# Nanobody substitutions against a Bacillota LysM domain

A surface that mixes acidic and hydrophobic side chains poses a chemical problem: a binder must cover the nonpolar parts without stripping water from carboxylates it cannot pair. The site on this LysM domain-containing protein from Bacillota was such a surface. All structures and binding outcomes described here were computed by a predictive model, not measured.

Target sequence: MGGVTDGFDYVTQEGDTFDMLALDAYNDEFRAEEIIRANPRYAGVVIFDAGVALRIPYLETAAPETLPPWKR

Starting nanobody: QVQLVESGGGSAQPGGSLRLSCAVSGSISGLTRRGWFRQAPGKQRELVARITRRFSLENYADSVKGRFTISRDNGWNTVYLQSNSLKPEDSAVYYCNVKFYDYSTGSYEDYWGQGTQVTVSS

Modelled complex:
Amino acid sequence: MGGVTDGFDYVTQEGDTFDMLALDAYNDEFRAEEIIRANPRYAGVVIFDAGVALRIPYLETAAPETLPPWKR
Amino acid sequence: QVQLVESGGGSAQPGGSLRLSCAVSGSISGLTRRGWFRQAPGKQRELVARITRRFSLENYADSVKGRFTISRDNGWNTVYLQSNSLKPEDSAVYYCNVKFYDYSTGSYEDYWGQGTQVTVSS
Repeated sequence: MGGVTDGFDYVTQEGDTFDMLALDAYNDEFRAEEIIRANPRYAGVVIFDAGVALRIPYLETAAPETLPPWKR
Repeated sequence: QVQLVESGGGSAQPGGSLRLSCAVSGSISGLTRRGWFRQAPGKQRELVARITRRFSLENYADSVKGRFTISRDNGWNTVYLQSNSLKPEDSAVYYCNVKFYDYSTGSYEDYWGQGTQVTVSS
């Protein structure tokens, strides 16, 4: 995952964590590093406040629920 | 502390519909998913439908796709299962589920309702 070119935007809710987002996006909380890598300016955040804009990358081998909207 | 109250079960004819509801009490802080599971006599509890909080992604058992729809209110306090085109094989006790992230331990916890019976005549 070089740049953040393919994925979707998400605005955090109060209490979000990278592993919760990975569980929702990829059905695998252990892939949180994919989201962290796409948002390096926030890599130090443990628990998000509401309102932080993140890029959630699509993964080539991700579960169907993470497919781009135009392929659903 | 977390209590789940299910409603909407009962009897239906084949091809009929039922709408199940499940309200969660208490704080929804850490809530990650809501779901419906079911268990028929002599069978294992199986996933019916699930919706994730952050991205509203829905997942359905193959046996109910196109017939059942999961939804929730804006506040995530109540989850619904609209069960259309019911078949006798849909007869089971239906359980609602909520998954929470526990910020103090860093682990997930599942909570379950007491179950509501759905019976579709054969």

Numbering is sequential along each chain, not by an antibody scheme. Initially, the binder's CDR1 lay against target M20, L23 and N27, CDR2 reached from target D24 toward F8 and Y10, and CDR3 met the target around G15, D19 and I47. Each mutant carried substitutions in the binder and was compared with the incumbent, the best design up to that point.

## 1. T52N + R54E + F55L

This mutant scored far below the starting design and had no reliable pose. In CDR2, T52 had touched target D24, R54 had formed a salt bridge with target D16, and F55 had sat among target F8, Y10, L21, D24, A25 and I56. Glutamate probably repelled the acids, and leucine offered less surface, but the effects could not be separated.

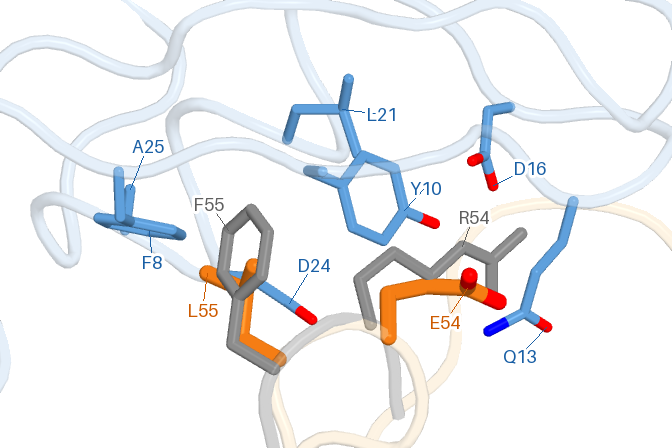
R54E and F55L overlaid on the earlier pose near target F8, Y10, D16 and D24, with old side chains gray, new ones orange and target residues blue. Each close-up shows one of several predicted models, with close polar atoms joined by dashes; the description keeps to bonds found in a majority of the models.

## 2. L31I + S56D + Y103R

These substitutions were predicted to be very harmful, leaving the pose uncertain. Only Y103, in CDR3, had held steady contacts, hydrogen-bonding to the target's G15 backbone and packing against G15, M20 and I47. Losing its ring was a plausible cause, though untested alone here.

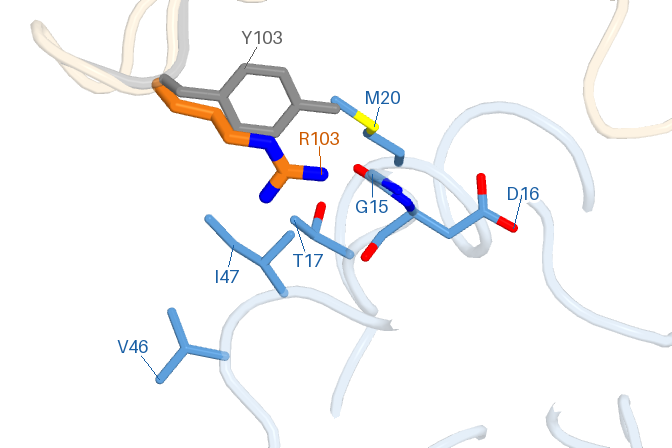
Y103R overlaid on the earlier pose near target G15, M20 and I47.

## 3. I28L + Y108F

The pair came out ahead in the prediction and became the incumbent. Position 28 had no steady contact in either form. In CDR3, Y108 had hydrogen-bonded to target D19 and touched L23; F108 gave up the bond but packed against target D19, M20, L23 and E29. Binder Y101 also reached target T17. Broader packing may have outweighed the hydroxyl, although I28L could have contributed.

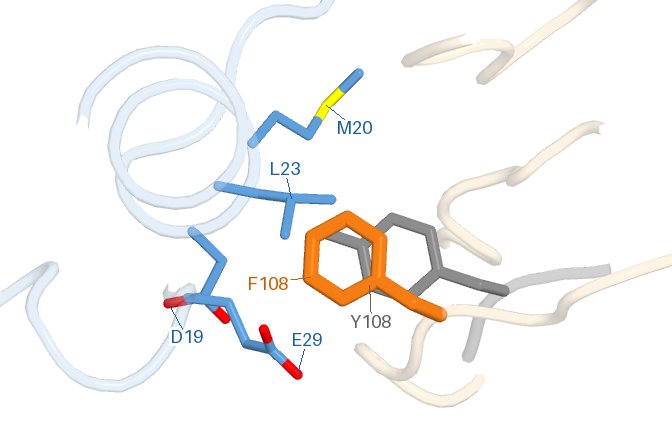
Y108F beside target D19, M20, L23 and E29.

## 4. R50P + F55Y + Y101V

This combination scored far below the incumbent, and no pose could be trusted. R50 had been near the like-charged target R72, but proline risked distorting the binder's backbone. F55Y added a hydroxyl to a largely hydrophobic contact, while Y101V removed a ring from target T17 and M20. Any of these could have mattered.

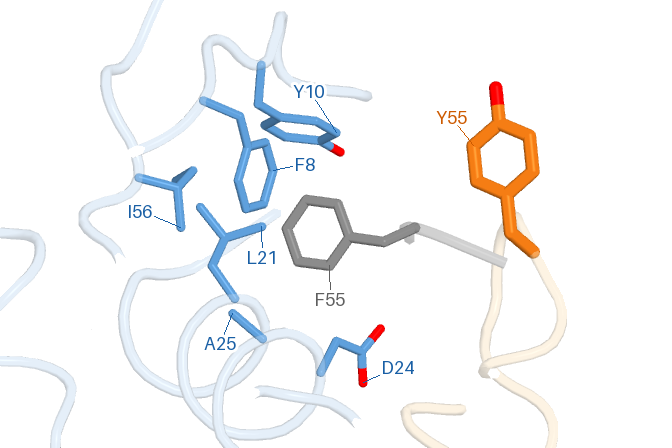
F55Y overlaid on the earlier pose among target F8, Y10, L21 and I56.

## 5. T32V

T32V was predicted to be helpful and was kept. This CDR1 threonine had touched target M20, and valine reached L23 as well. Exchanging a hydroxyl for a methyl probably suited that nonpolar helix face. Binder T52 and the R53 backbone gained hydrogen bonds to target D24, and R54 met target Q13, while binder R33 lost its bond to the target's L23 backbone.

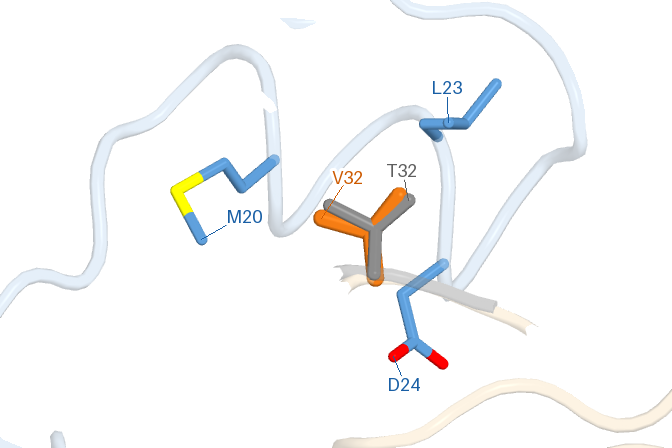
T32V beside target M20, L23 and D24.

## 6. G30N + F55W

The prediction put this mutant far behind. G30 had only grazed target M20, and asparagine made no steady contact. W55 retained target F8, Y10, D24 and A25 but lost L21, I56 and the backbone bond to D24. The bonds from binder T52 and R53 to D24 also vanished. The larger ring may have unseated CDR2, though G30N was not excluded.

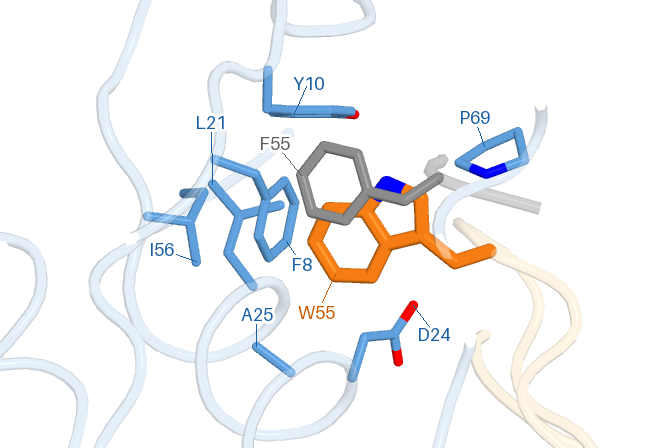
F55W among target F8, Y10, L21, D24 and I56.

## 7. R33I

R33I scored above the incumbent and replaced it. Isoleucine preserved this CDR1 position's packing on target L23 and dropped the hydrogen bond to target N27. A compact hydrophobe may have covered the leucine at less cost than a flexible, charged chain, but no new contact explained the gain.

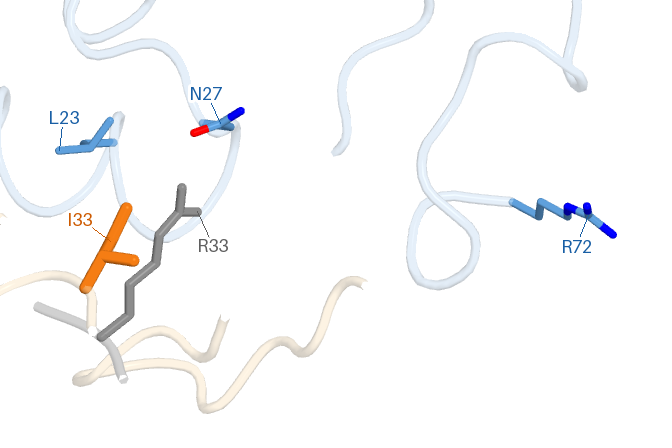
R33I near target L23, N27 and R72.

## 8. R50Y

This substitution was predicted to be harmless but no real advance, so the incumbent stayed. R50, in CDR2, had brushed target N27 and W70, whereas tyrosine packed on N27. Closer contact at this edge apparently added little.

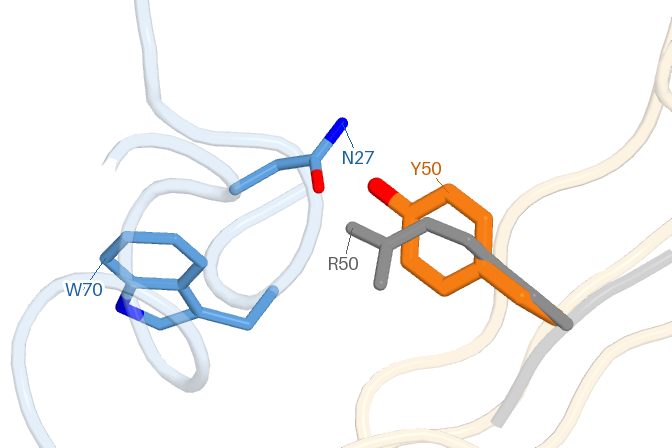
R50Y near target N27 and W70.

## 9. V32R + R54H + N59F

The mutant came out far behind in the prediction. R32 kept target M20 but lost L23 and D24. H54 hydrogen-bonded to target D16 and D24 but lacked the salt bridge, and position 59 remained marginal. The pose shifted, breaking bonds from binder T52, R53 and F55 to target D24. Both adding charge at 32 and removing it at 54 were plausible causes.

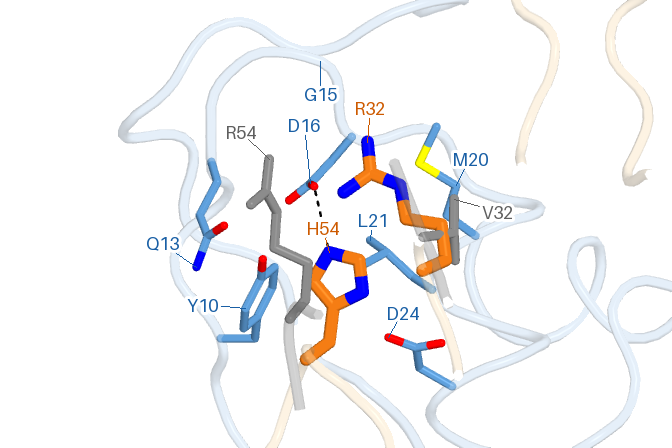
R54H and V32R near target Y10, D16, M20 and D24.

## 10. N59R

N59R scored about level with the incumbent and was not kept. This CDR2 position traded faint contact with target P69 and W70 for faint contact with target E65. The opposite charges formed no salt bridge, consistent with a peripheral position.

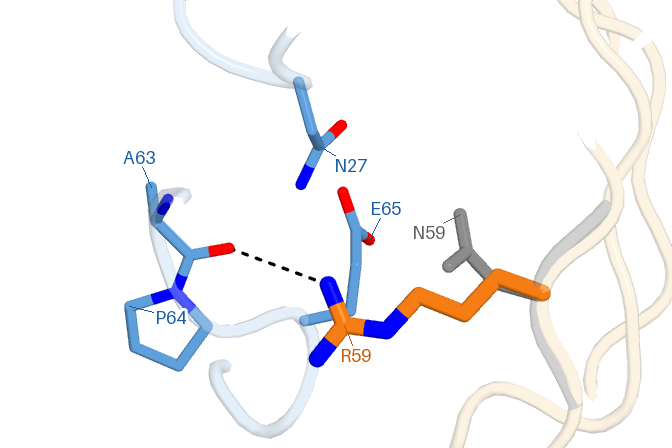
N59R near target P64 and E65, with the old binder overlaid on the new pose.

## 11. F55N

On its own, F55N was predicted to be severely harmful, and no dependable pose emerged. Phenylalanine had filled the patch formed by target F8, Y10, L21, A25 and I56. A small polar amide presumably could not replace that buried hydrophobic surface.

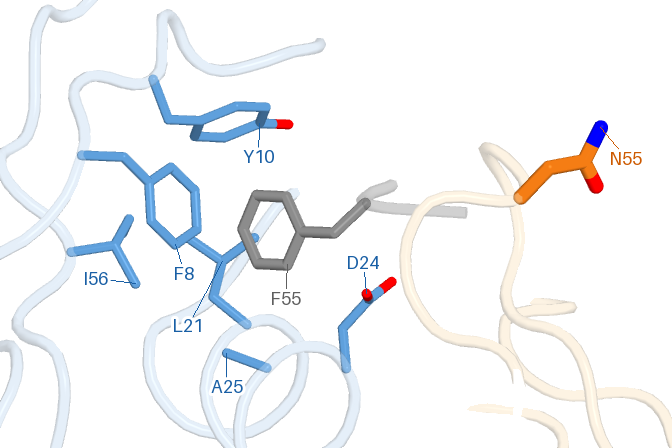
F55N overlaid on the earlier pose among target F8, Y10, L21, A25 and I56.

## 12. G30L + R50W + S56R

Together these scored far below the incumbent. Positions 30 and 56 still only skimmed target M20 and D24, respectively. W50 packed on target N27, as tyrosine had, and binder R54 gained packing on target D24. The contacts did not explain the drop.

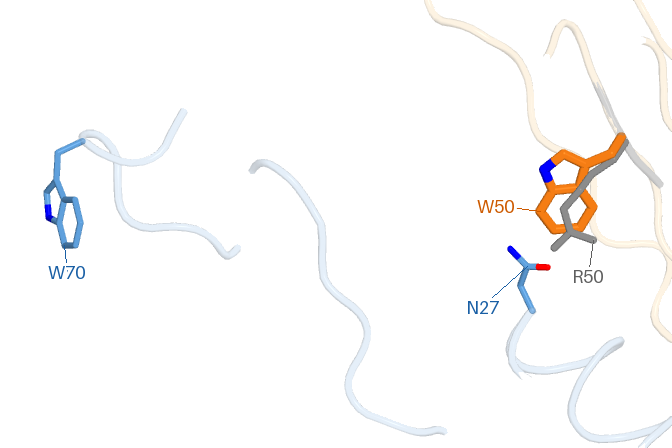
R50W near target N27 and W70.

## 13. T52K + N59L + F108S

This set was predicted to be strongly harmful. K52 replaced threonine's hydrogen bond to target D24 with bonds to the D24 backbone and N27, plus a salt bridge to E65. L59 packed on target P64 and E65. S108 kept target L23 and hydrogen-bonded to E29 but lost D19 and M20. As the pose moved, binder I33 left target L23 and binder L57 left target A25. The new polar bonds seemingly could not compensate for the disturbed packing.

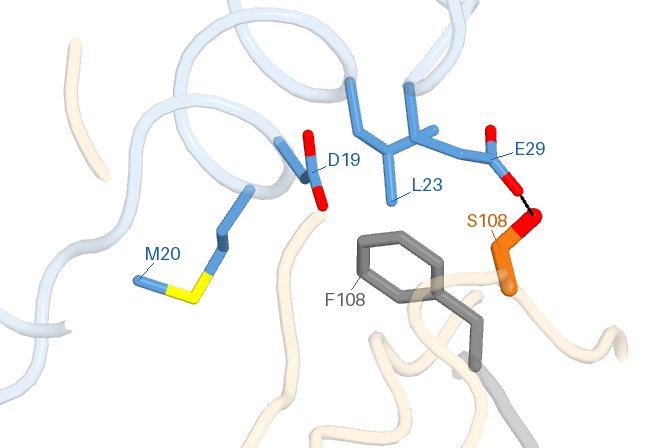
F108S beside target D19, M20, L23 and E29.

## 14. Y103T

Y103T came out behind in the prediction. Threonine kept contact with target I47 but lost G15, T17 and M20, along with the hydrogen bond to the G15 backbone. It had a hydroxyl, but probably too little reach.

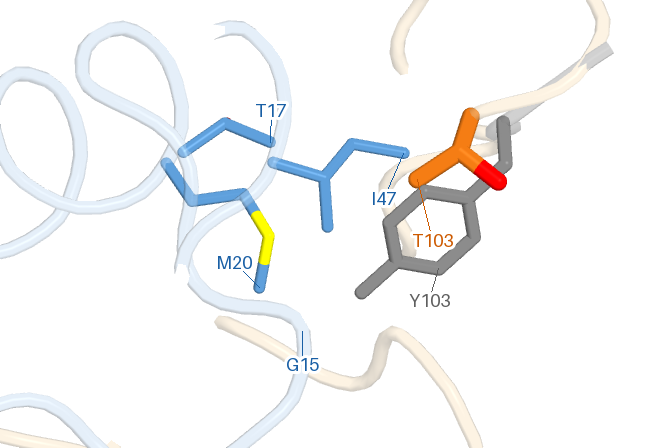
Y103T near target G15, T17, M20 and I47.

## 15. Y103A

Alanine at the same position scored far below the incumbent. It held no steady contact, losing even target I47. With the threonine result, this suggested that the predicted penalty grew as more of tyrosine's coverage was removed.

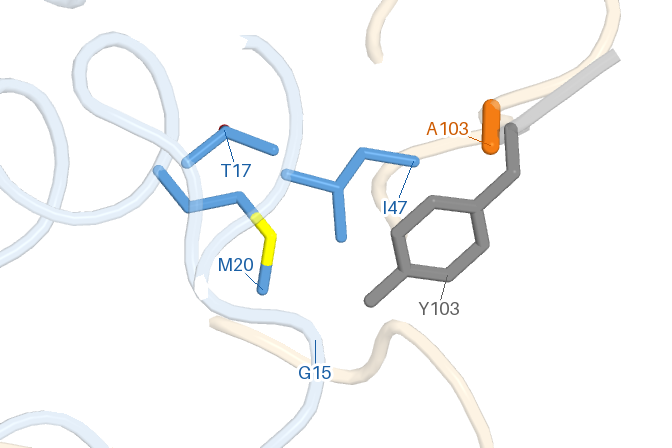
Y103A near target G15, T17, M20 and I47.

## 16. S29F + F100M + Y101R

These substitutions were predicted to be helpful and were carried forward. Binder F29 packed on target E14 and G15, where serine had made no steady contact, and position 100 stayed off the interface. R101 retained tyrosine's packing on target T17 and M20, adding a hydrogen bond to T17 and a salt bridge to D19. Arginine could plausibly cover the methionine while pairing with the acid, but its share of the gain was not isolated.

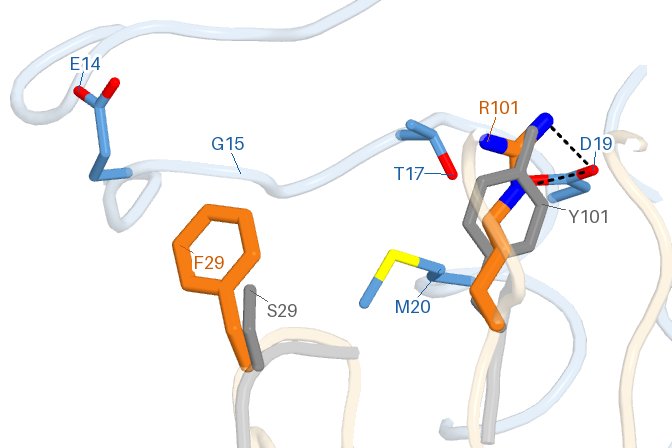
Y101R and S29F beside target E14, G15, T17, D19 and M20.

## 17. F55Y

Tested alone, F55Y fell far behind in the prediction. Tyrosine kept most of phenylalanine's contacts, including the backbone bond to target D24, but lost target L21, and binder R54 lost target Q13. The hydrophobic patch apparently had little tolerance for an added hydroxyl.

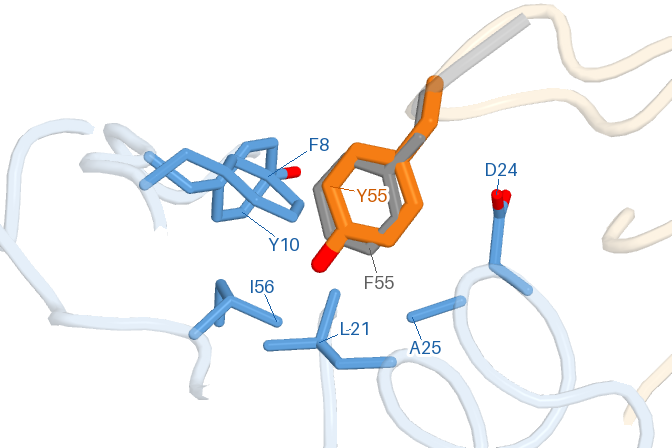
F55Y among target F8, Y10, L21, D24, A25 and I56.

## What the predictions favored

The best design was mutant 16, carrying I28L + S29F + T32V + R33I + F100M + Y101R + Y108F. It scored far above the start, with a confidently predicted interface.

Final nanobody: QVQLVESGGGSAQPGGSLRLSCAVSGSLFGLVIRGWFRQAPGKQRELVARITRRFSLENYADSVKGRFTISRDNGWNTVYLQSNSLKPEDSAVYYCNVKMRDYSTGSFEDYWGQGTQVTVSS

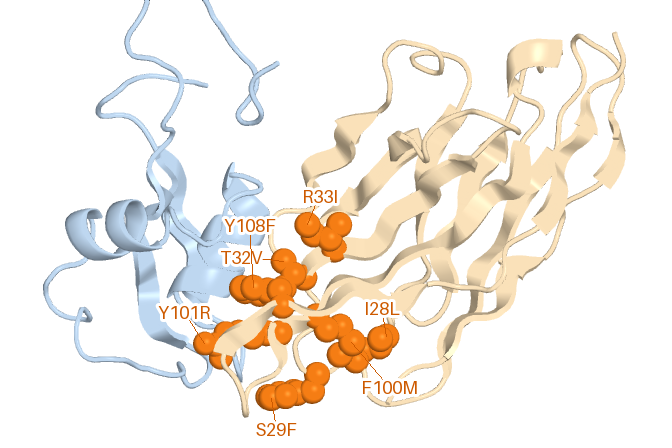
The final complex, with the target pale blue, the binder pale orange and side chains that differ from the start as orange spheres.

The predictions favored two aromatic anchors on the binder, both supported by single substitutions: phenylalanine at 55 against target F8, Y10, L21 and I56, and tyrosine at 103 spanning target G15, M20 and I47. Along target M20 and L23 they favored nonpolar side chains, namely V32, I33 and, less certainly, F108.

The favored design paired binder R54 with target D16 and binder R101 with target D19, and hydrogen-bonded to target D24 through T52 and the CDR2 backbone. Binder F29 added cover at target E14 and G15. None of these positions was tested alone.

The predictions argued against polar groups or probably extra bulk at 55, short side chains at 103, and combinations that shifted the pose or broke the bonds to target D24. Single substitutions at the peripheral binder positions 50 and 59 offered no clear gain.